Reworking a nanobody interface against a KEOPS complex subunit from Thermoprotei

The target is a KEOPS complex subunit from Thermoprotei, and the binder is a nanobody, numbered here straight along its chain rather than by an antibody scheme.

Target sequence: MRFSVIINLGLDDVDTAKAVSNALRPDDTDVPEGFSLKNYVINNSLIYVVNAVIDDSKKILTLNNVVDDILRHIILALSSIKSSR

Starting nanobody sequence: QVQLVESGGGLVQAGGSLRLSCAASERTYSFAAAGWFRQAPGKEREFVAAILLRNGRTDYADSVKGRFTISRDNNKNTISLQMNSLKPEDTAVYYCAAFPRVPESSEIRIDLHWGQGTQVTVSS

Here is the predicted structure of the unmutated complex.
């Protein structure tokens, strides 16, 4: 079964989105087997995509941990961007 | 359409304490991750604290470690920031931000939500 988790982060401008994208760019050698992590910028938004092929219930727990870690890193990376308000 | 609402800000003397709370407009909102940020006039917004709700992991900016504590209040479904030993340099508008926990499905979309902010003023 294939799962897709799409994290959408709206930012003030495209330059901010690119800066956050570069800070969070996943390395393919660091991903669990069967997982694909990618991020890209569309307009002012950073889109972070996790794709996983889940063939047993243990990989659901792995997916949750991967997603949680990405969310944590996004929150930490927001510290250096301009106000989005 | 979910809104985050901060409360608990105000005026306090240096050395004092305040407790900020962040609540979602919908009672069924489930937090996956949350953070507090602050912005003083004329300065860039800075990270203060973050929490992961699955395991309770926390992260703090160096400038607040040992003084501030981020936590979840399960009874009120809120994210709190306890601020002790406050200093004038802690004066800022404080914002909460959060990602929701969504049900498992073959495709899940997670958006970041922001609050409107609450003013904290620490006088000498």
């Amino acid at each position: 079964m294939r799962f897709s988790v799409i994290i959408n982060l709206g930012l003030d401008d495209v330059d901010t989105a690119k800066a956050v994208s570069n800070a969070l760019r996943p390395d393919d050698t660091d991903v669990p087997e069967g997982f694909s992590l990618k991020n890209y910028v569309i307009n002012n938004s950073l889109i972070y995509v996790v794709n996983a092929v889940i063939d047993d219930s243990k990989k659901i727990l792995t997916l949750n941990n991967v997603v949680d870690d990405i969310l944590r890193h996004i929150i930490l990376a927001l510290s250096s961007i301009k106000s989005s308000r | 359409q979910v809104q985050l609402v901060e409360s608990g800000g105000g005026l306090v003397q240096a050395g004092g304490s305040l407790r900020l709370s962040c609540a979602a407009s919908e009672r069924t909102y489930s937090f996956a991750a949350a953070g507090w940020f602050r912005q003083a006039p004329g300065k860039e917004r800075e990270f203060v604290a973050a929490i992961l709700l699955r395991n309770g992991r926390t992260d703090y900016a160096d400038s607040v470690k040992g003084r501030f504590t981020i936590s979840r209040d399960n009874n009120k479904n809120t994210i709190s920031l306890q601020m002790n030993s406050l200093k004038p340099e802690d004066t800022a508008v404080y914002y909460c931000a959060a990602f929701p926990r969504v049900p498992e499905s073959s495709e899940i979309r997670i958006d970041l939500h922001w609050g409107q902010g609450t003013q904290v003023t620490v006088s000498s």

The structures and the binding outcomes below are all computed; none has been tested by experiment.

The first round makes two changes, p.Arg57Gln/p.Ile110Pro. Arg57 of the binder sits in CDR2, against the target's Arg72, a residue of like charge. Ile110 sits in CDR3, where its side chain rests on Val5 and Ile7 of the target and its backbone hydrogen-bonds with the backbone of Ile6 and Asn8. Taken together, the p.Arg57Gln/p.Ile110Pro variant may well bind the target far less tightly than the starting design, by prediction. The model gives no dependable placement for either new residue. Proline has no backbone N–H, so a loss of backbone pairing at 110 is a plausible cause, but the round does not separate the two changes. The starting design remains the working design.

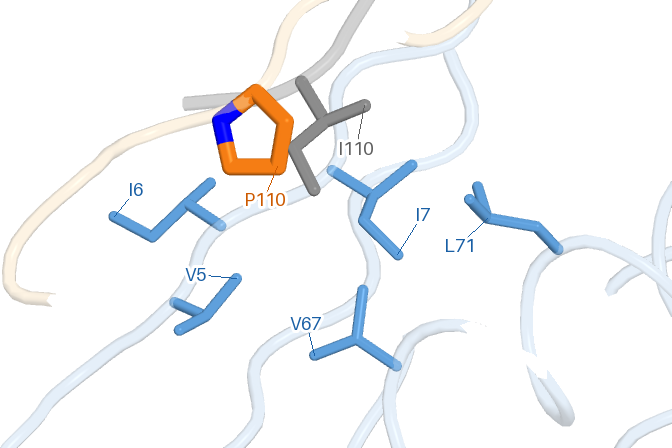
Close-up of p.Ile110Pro, with the old side chain in gray, the new one in orange and the target's Val5, Ile6, Ile7, Val67 and Leu71 in blue. These views use one predicted model apiece and draw its polar contacts as dashes; the discussion ignores those that don't recur across predictions.

The next round, p.Arg109Lys/p.Asp111Asn, stays in CDR3. Arg109 lies against the target's Ile6, and Asp111 makes only a slight contact with the target's Asn8. One change keeps a positive charge, while the other swaps a charged side chain for a neutral one of similar size. With p.Arg109Lys/p.Asp111Asn, binding is predicted to weaken greatly. Again the variant has no reliable modelled pose, so there are no new contacts to compare. Both changes are modest, and the contacts do not explain so large a loss or say which change matters more. The working design is unchanged.

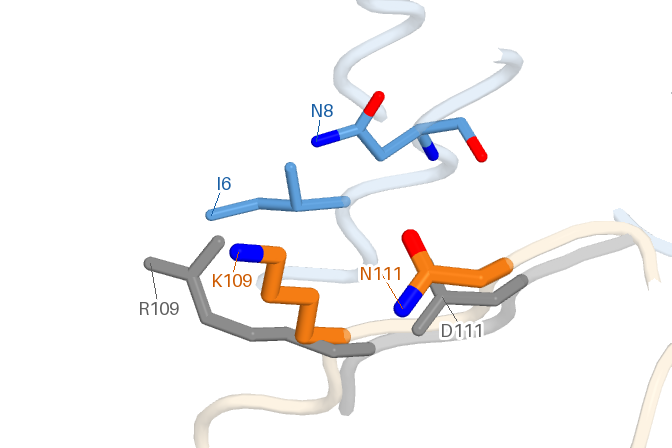
Close-up of p.Arg109Lys/p.Asp111Asn beside the target's Ile6 and Asn8.

The third round is a single change, p.Phe99Leu. Phe99, in CDR3, reaches a nonpolar patch of the target made by Ile7, Leu71, Ile74 and Ile75. Leucine is also nonpolar, but it is smaller and has no ring. The p.Phe99Leu change within the binding region of the binder is predicted to disfavor binding to the target strongly. The model no longer settles on a trustworthy placement. A likely reason is that leucine fills less of the space the aromatic ring occupied among these side chains. Phe99 stays.

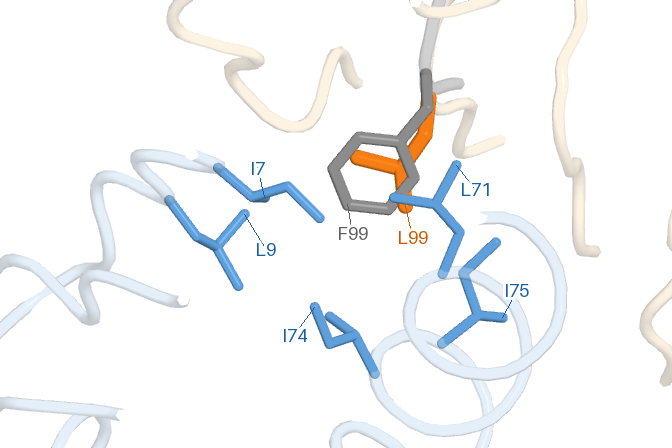
Close-up of p.Phe99Leu with the target's Ile7, Leu9, Leu71, Ile74 and Ile75.

The fourth round pairs p.Asp59Tyr in CDR2 with p.Ser106Lys in CDR3. Asp59 forms a salt bridge with the target's Arg72 and also touches Leu76. Ser106 meets the target's Ser4 through a backbone-to-backbone hydrogen bond. The predicted binding outcome for p.Asp59Tyr/p.Ser106Lys, with the working design as the point of comparison, is a gain. Tyr59 gives up the salt bridge but still lies against Arg72, and Lys106 keeps the backbone bond to Ser4. Nearby, the binder's Arg54 gains a hydrogen bond to Asn65 of the target, while Phe37 loses its contact with Ile75. An aromatic ring can rest well against an arginine side chain, which may help at 59, though the two changes arrive together and neither can claim the gain. Both are carried forward.

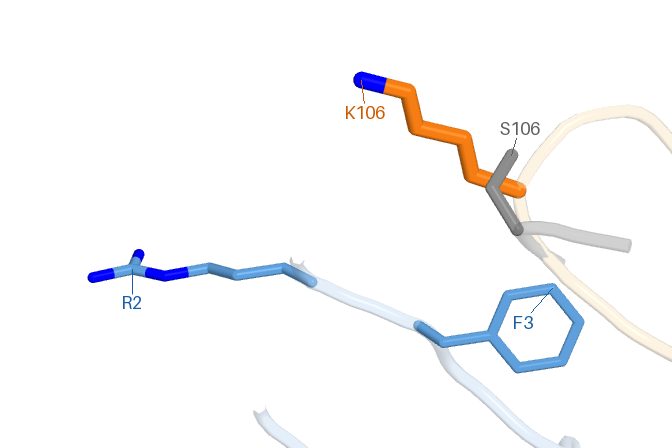
Close-up of p.Ser106Lys near the target's Arg2 and Phe3.

The fifth round returns to position 110 with p.Ile110Leu. In the working design, Ile110 still covers the target's Val5 and Ile7 and shares backbone hydrogen bonds with Ile6 and Asn8. Leucine has the same number of carbons, branched at a different point. The p.Ile110Leu substitution is predicted to reduce affinity for the target sharply. Yet Leu110 shows the same contacts and backbone bonds as before. The differences lie elsewhere: Phe99 loses Leu9 of the target, Glu107 loses Ser4, and Glu44 gains a salt bridge with Lys82. The altered shape of the side chain may disturb its neighbors, but the contacts at 110 itself do not account for the loss. Ile110 is retained.

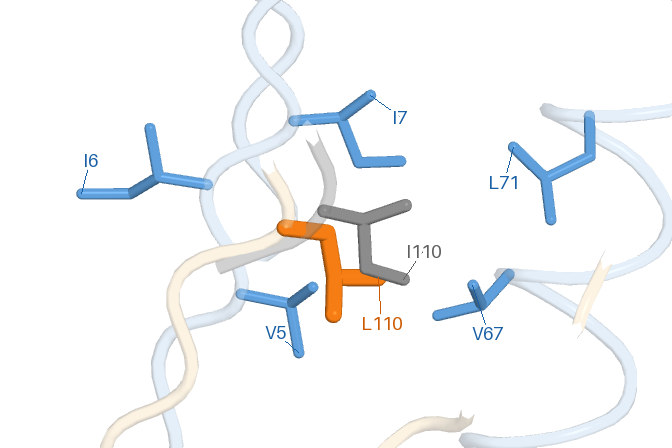
Close-up of p.Ile110Leu with the target's Val5, Ile6, Ile7, Val67 and Leu71.

The sixth round is p.Asp111Phe. In the working design, Asp111 of CDR3 rests against the target's Asn8. The change replaces a small, negatively charged side chain with a large aromatic one. p.Asp111Phe / the target: favorable, as predicted. Phe111 touches the same Asn8, and three neighbors in the binder add contacts: Phe99 with Ile75, Arg109 with Ile6, and Ile110 with Leu71. The ring probably offers a broader surface to Asn8 than aspartate does, with no charge left to keep solvated. Phe111 joins the working design.

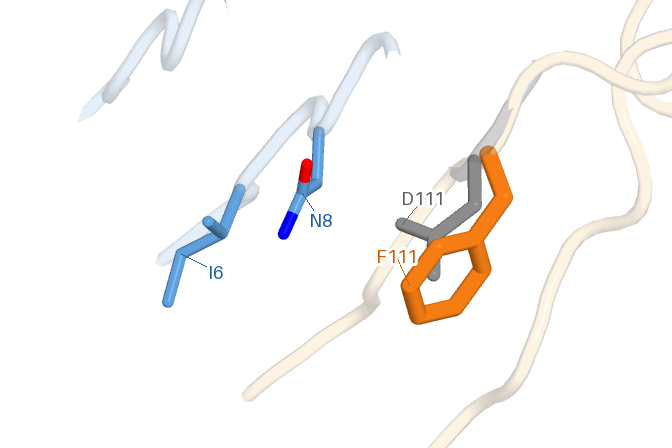
Close-up of p.Asp111Phe with the target's Ile6 and Asn8.

The seventh round, p.Glu107Gln, removes a negative charge from CDR3 while keeping nearly the same size. Glu107 lies against the target's Ser4. Taken alone, the p.Glu107Gln variant may well bind the target about as tightly as the working design, by prediction. Gln107 keeps the contact with Ser4; the only listed loss is that between the binder's Ile110 and the target's Leu71. The contact with Ser4 seems not to depend on the charge, which fits a neutral partner. Glu107 is kept, and the change is not carried forward.

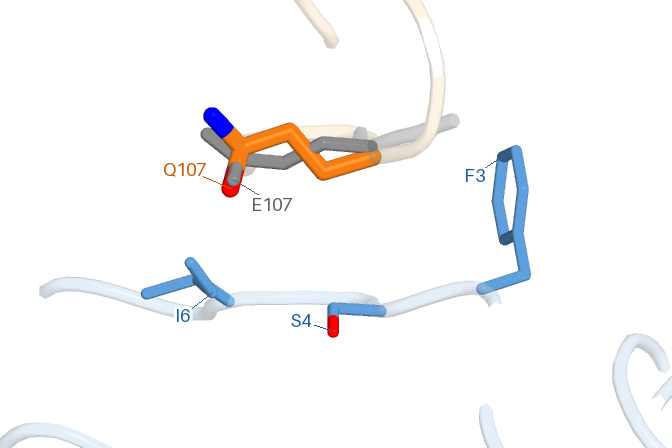
Close-up of p.Glu107Gln with the target's Phe3, Ser4 and Ile6.

The eighth round tests position 99 again, with p.Phe99Asp. Phe99 now touches Leu9, Leu71, Ile74 and Ile75 of the target, all nonpolar. Aspartate is shorter and carries a negative charge. With p.Phe99Asp, predicted binding weakens greatly, and no convincing pose emerges from the model. The probable reason is that burying a charge among aliphatic side chains is costly, and aspartate offers no comparable nonpolar surface in return. The working design keeps Phe99.

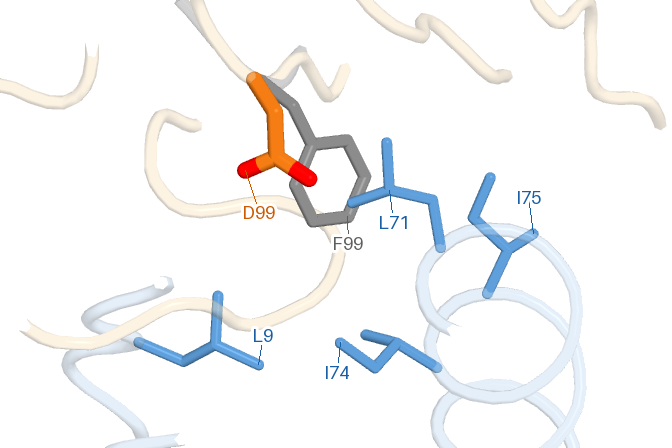
Close-up of p.Phe99Asp, the variant laid onto the earlier design's pose, with the target's Leu9, Leu71, Ile74 and Ile75.

The ninth round is p.Arg54Met, in CDR2. Arg54 touches Asn64 of the target, hydrogen-bonds to Asn65 and forms a salt bridge with Asp68. Methionine is long and flexible too, but uncharged. The p.Arg54Met change within the binding region of the binder is predicted to have a nearly neutral influence on binding to the target. Met54 keeps Asn64 and adds Val67. The binder's Asn55 now hydrogen-bonds to Asn65 and, through its backbone, to Asp68, while the side chain of Arg45 hydrogen-bonds to the backbone of Leu78. These additions may offset the lost salt bridge. The working design retains Arg54.

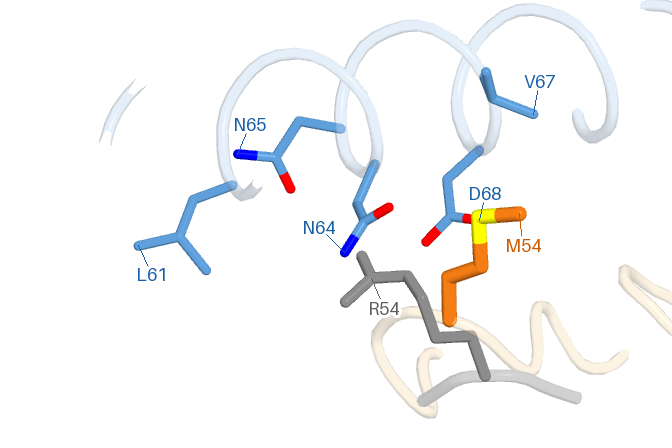
Close-up of p.Arg54Met with the target's Leu61, Asn64, Asn65, Val67 and Asp68.

The tenth round is p.Phe111Leu, which keeps position 111 nonpolar but takes away the ring. Phe111 lies against the target's Asn8. The predicted binding outcome for p.Phe111Leu, with the working design as the point of comparison, is a large loss. Leu111 still touches Asn8, but the neighboring contacts of Phe99 with Ile75, Arg109 with Ile6 and Ile110 with Leu71 disappear. Nonpolar character alone therefore seems insufficient here; the size and flat face of the aromatic ring may be what matters. Phe111 stays.

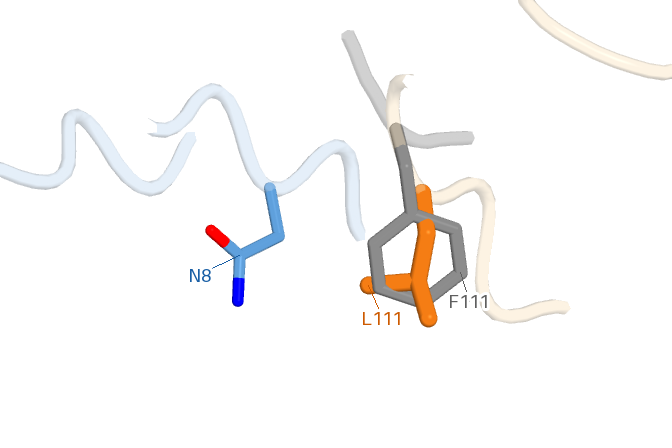
Close-up of p.Phe111Leu beside the target's Asn8.

The eleventh round is p.Leu52Asp. Leu52, in CDR2, lies against the target's Asp68, and the change puts a second negative charge in that neighborhood. The p.Leu52Asp substitution is predicted to reduce affinity for the target severely, without a modelled pose that can be relied on. Repulsion between Asp52 and the target's Asp68 is a likely contributor, along with the loss of nonpolar surface. Leu52 remains in place.

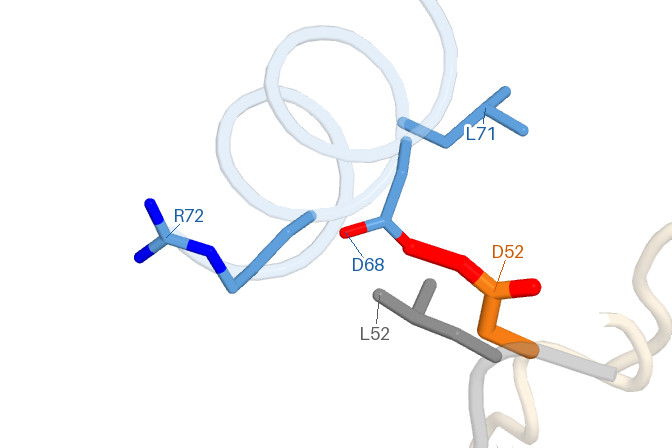
Close-up of p.Leu52Asp with the target's Asp68, Leu71 and Arg72.

The twelfth round tries p.Leu52Thr at the same position. The starting point is again Leu52 against Asp68 of the target; threonine is smaller and polar but has no charge. p.Leu52Thr / the target: strongly unfavorable, as predicted. Thr52 makes only a faint contact with Arg72, and the binder's Arg54 loses its salt bridge with Asp68. As a neutral residue also fares badly, charge repulsion cannot be the whole story at 52; lost nonpolar bulk is a reason that fits both variants. Leu52 is kept.

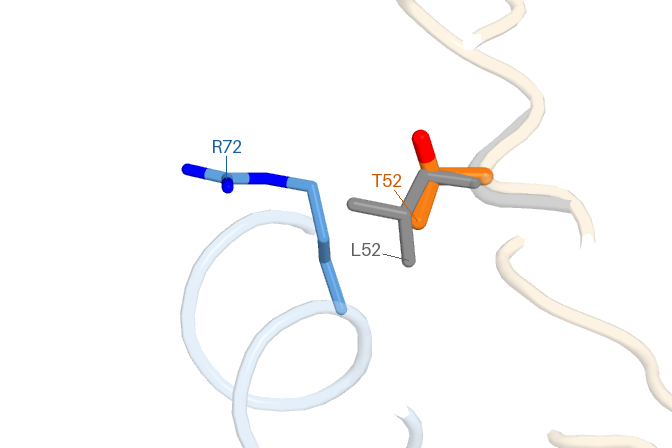
Close-up of p.Leu52Thr, with the old binder laid onto the new pose, near the target's Arg72.

The thirteenth round is p.Tyr59Phe, which removes one hydroxyl group from a CDR2 ring. Tyr59 lies against the target's Arg72. Taken alone, the p.Tyr59Phe variant may well bind the target more tightly than the working design, by prediction. Phe59 keeps Arg72 and adds Ile75 and Leu76, although Ile110 loses its contact with Leu71. Without the polar hydroxyl, the ring is probably better suited to these two aliphatic neighbors. Phe59 is carried forward.

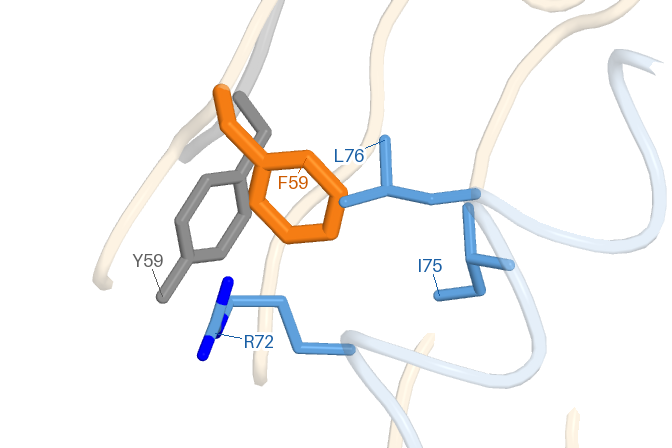
Close-up of p.Tyr59Phe with the target's Arg72, Ile75 and Leu76.

The fourteenth round combines p.Ala33Val in CDR1 with p.Leu112Ala in CDR3. Ala33 only grazes Leu71 and Ile75 of the target, while Leu112 lies against Leu9 and Leu78. One change adds bulk and the other removes it. With p.Ala33Val/p.Leu112Ala, predicted binding weakens greatly, and the variant's placement is too uncertain to read contacts from. Lost nonpolar surface at 112 could contribute, as could added bulk at 33, but the pair cannot be untangled. Neither change is kept.

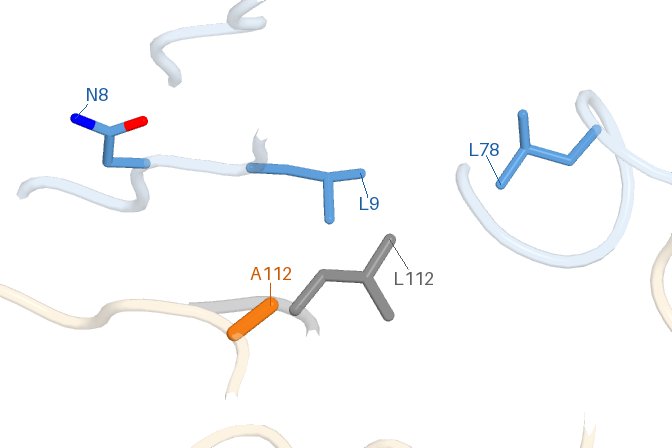
Close-up of p.Leu112Ala with the target's Asn8, Leu9 and Leu78.

The fifteenth round, p.Phe111Asp, puts back the aspartate that position 111 had at the start. Phe111 touches the target's Asn8. The p.Phe111Asp change within the binding region of the binder is predicted to disfavor binding to the target strongly. Asp111 forms a hydrogen bond to Asn8, but Phe99 loses Ile75, Glu107 loses Ser4 and Ile108 loses Phe3. One polar bond apparently does not replace the broad surface of the ring. Phe111 is retained.

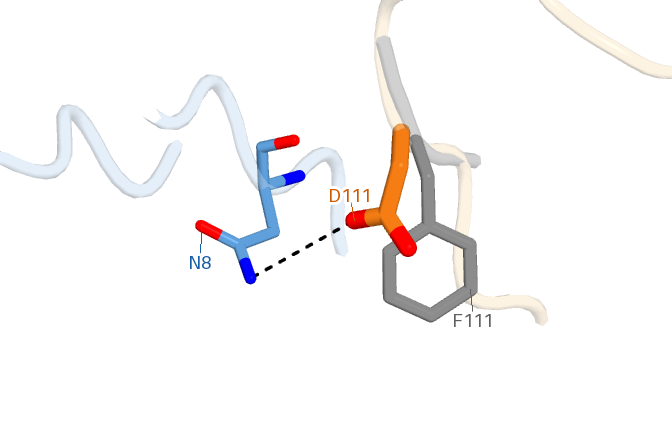
Close-up of p.Phe111Asp beside the target's Asn8.

The sixteenth round is p.Lys106Gly, which strips the side chain from position 106. Lys106 hydrogen-bonds with the target's Ser4, backbone to backbone. The predicted binding outcome for p.Lys106Gly, with the working design as the point of comparison, is close to a wash. Gly106 keeps the same bond, as might be expected when the contact does not involve the side chain. Lys106 stays in the working design.

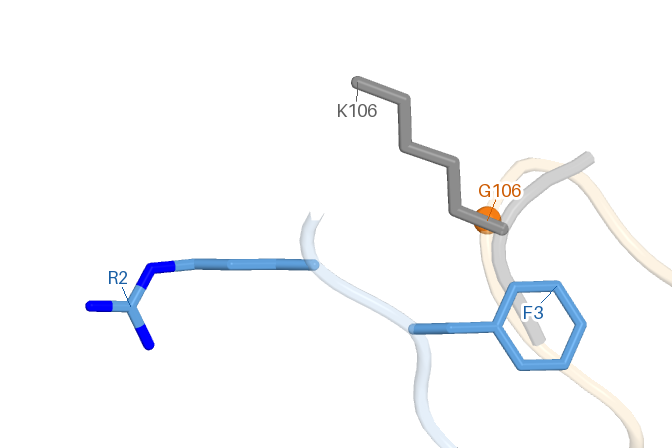
Close-up of p.Lys106Gly near the target's Arg2 and Phe3.

The best design overall is therefore the one reached with p.Tyr59Phe. It differs from the starting nanobody by p.Asp59Phe/p.Ser106Lys/p.Asp111Phe, and its predicted binding is far better than the start's.

Final nanobody sequence: QVQLVESGGGLVQAGGSLRLSCAASERTYSFAAAGWFRQAPGKEREFVAAILLRNGRTFYADSVKGRFTISRDNNKNTISLQMNSLKPEDTAVYYCAAFPRVPESKEIRIFLHWGQGTQVTVSS

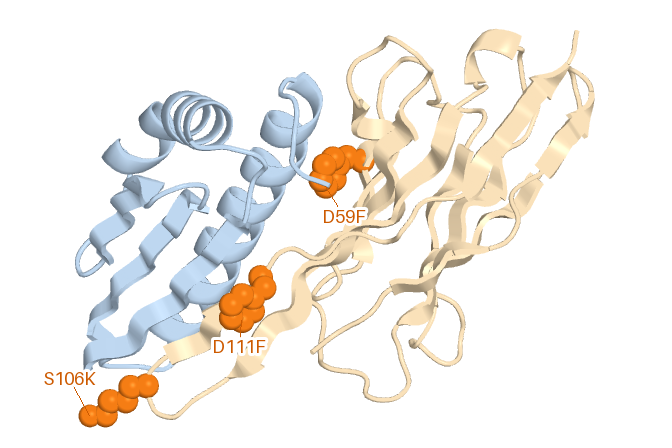
The whole final complex, with the target in pale blue, the binder in pale orange and the side chains that differ from the start shown as orange spheres.

The predictions favor a binder that meets this target with a nonpolar, partly aromatic surface and a CDR3 backbone that bonds to the target's Ser4, Ile6 and Asn8. Position 99 needs phenylalanine among Leu9, Leu71, Ile74 and Ile75; both leucine and aspartate fare much worse. Position 111 favors phenylalanine against Asn8 over leucine or aspartate, and position 59 favors it against Arg72, Ile75 and Leu76 over tyrosine. The earlier step from aspartate to tyrosine at 59 came with a change at 106, so its own share is unsettled.

Position 52 wants leucine, not a smaller polar or charged residue. Position 110 wants isoleucine: leucine is much worse, and proline fails in company with another change. Leu112 may deserve the same care, though it was tested only alongside a change at 33, and the paired changes at 109 and 111 leave the role of Arg109 open. More freedom appears at 54, 106 and 107, where methionine, glycine and glutamine, respectively, make little predicted difference. What to avoid, above all, is putting charge or losing bulk where the binder meets the target's aliphatic side chains, and assuming that a retained contact means retained binding.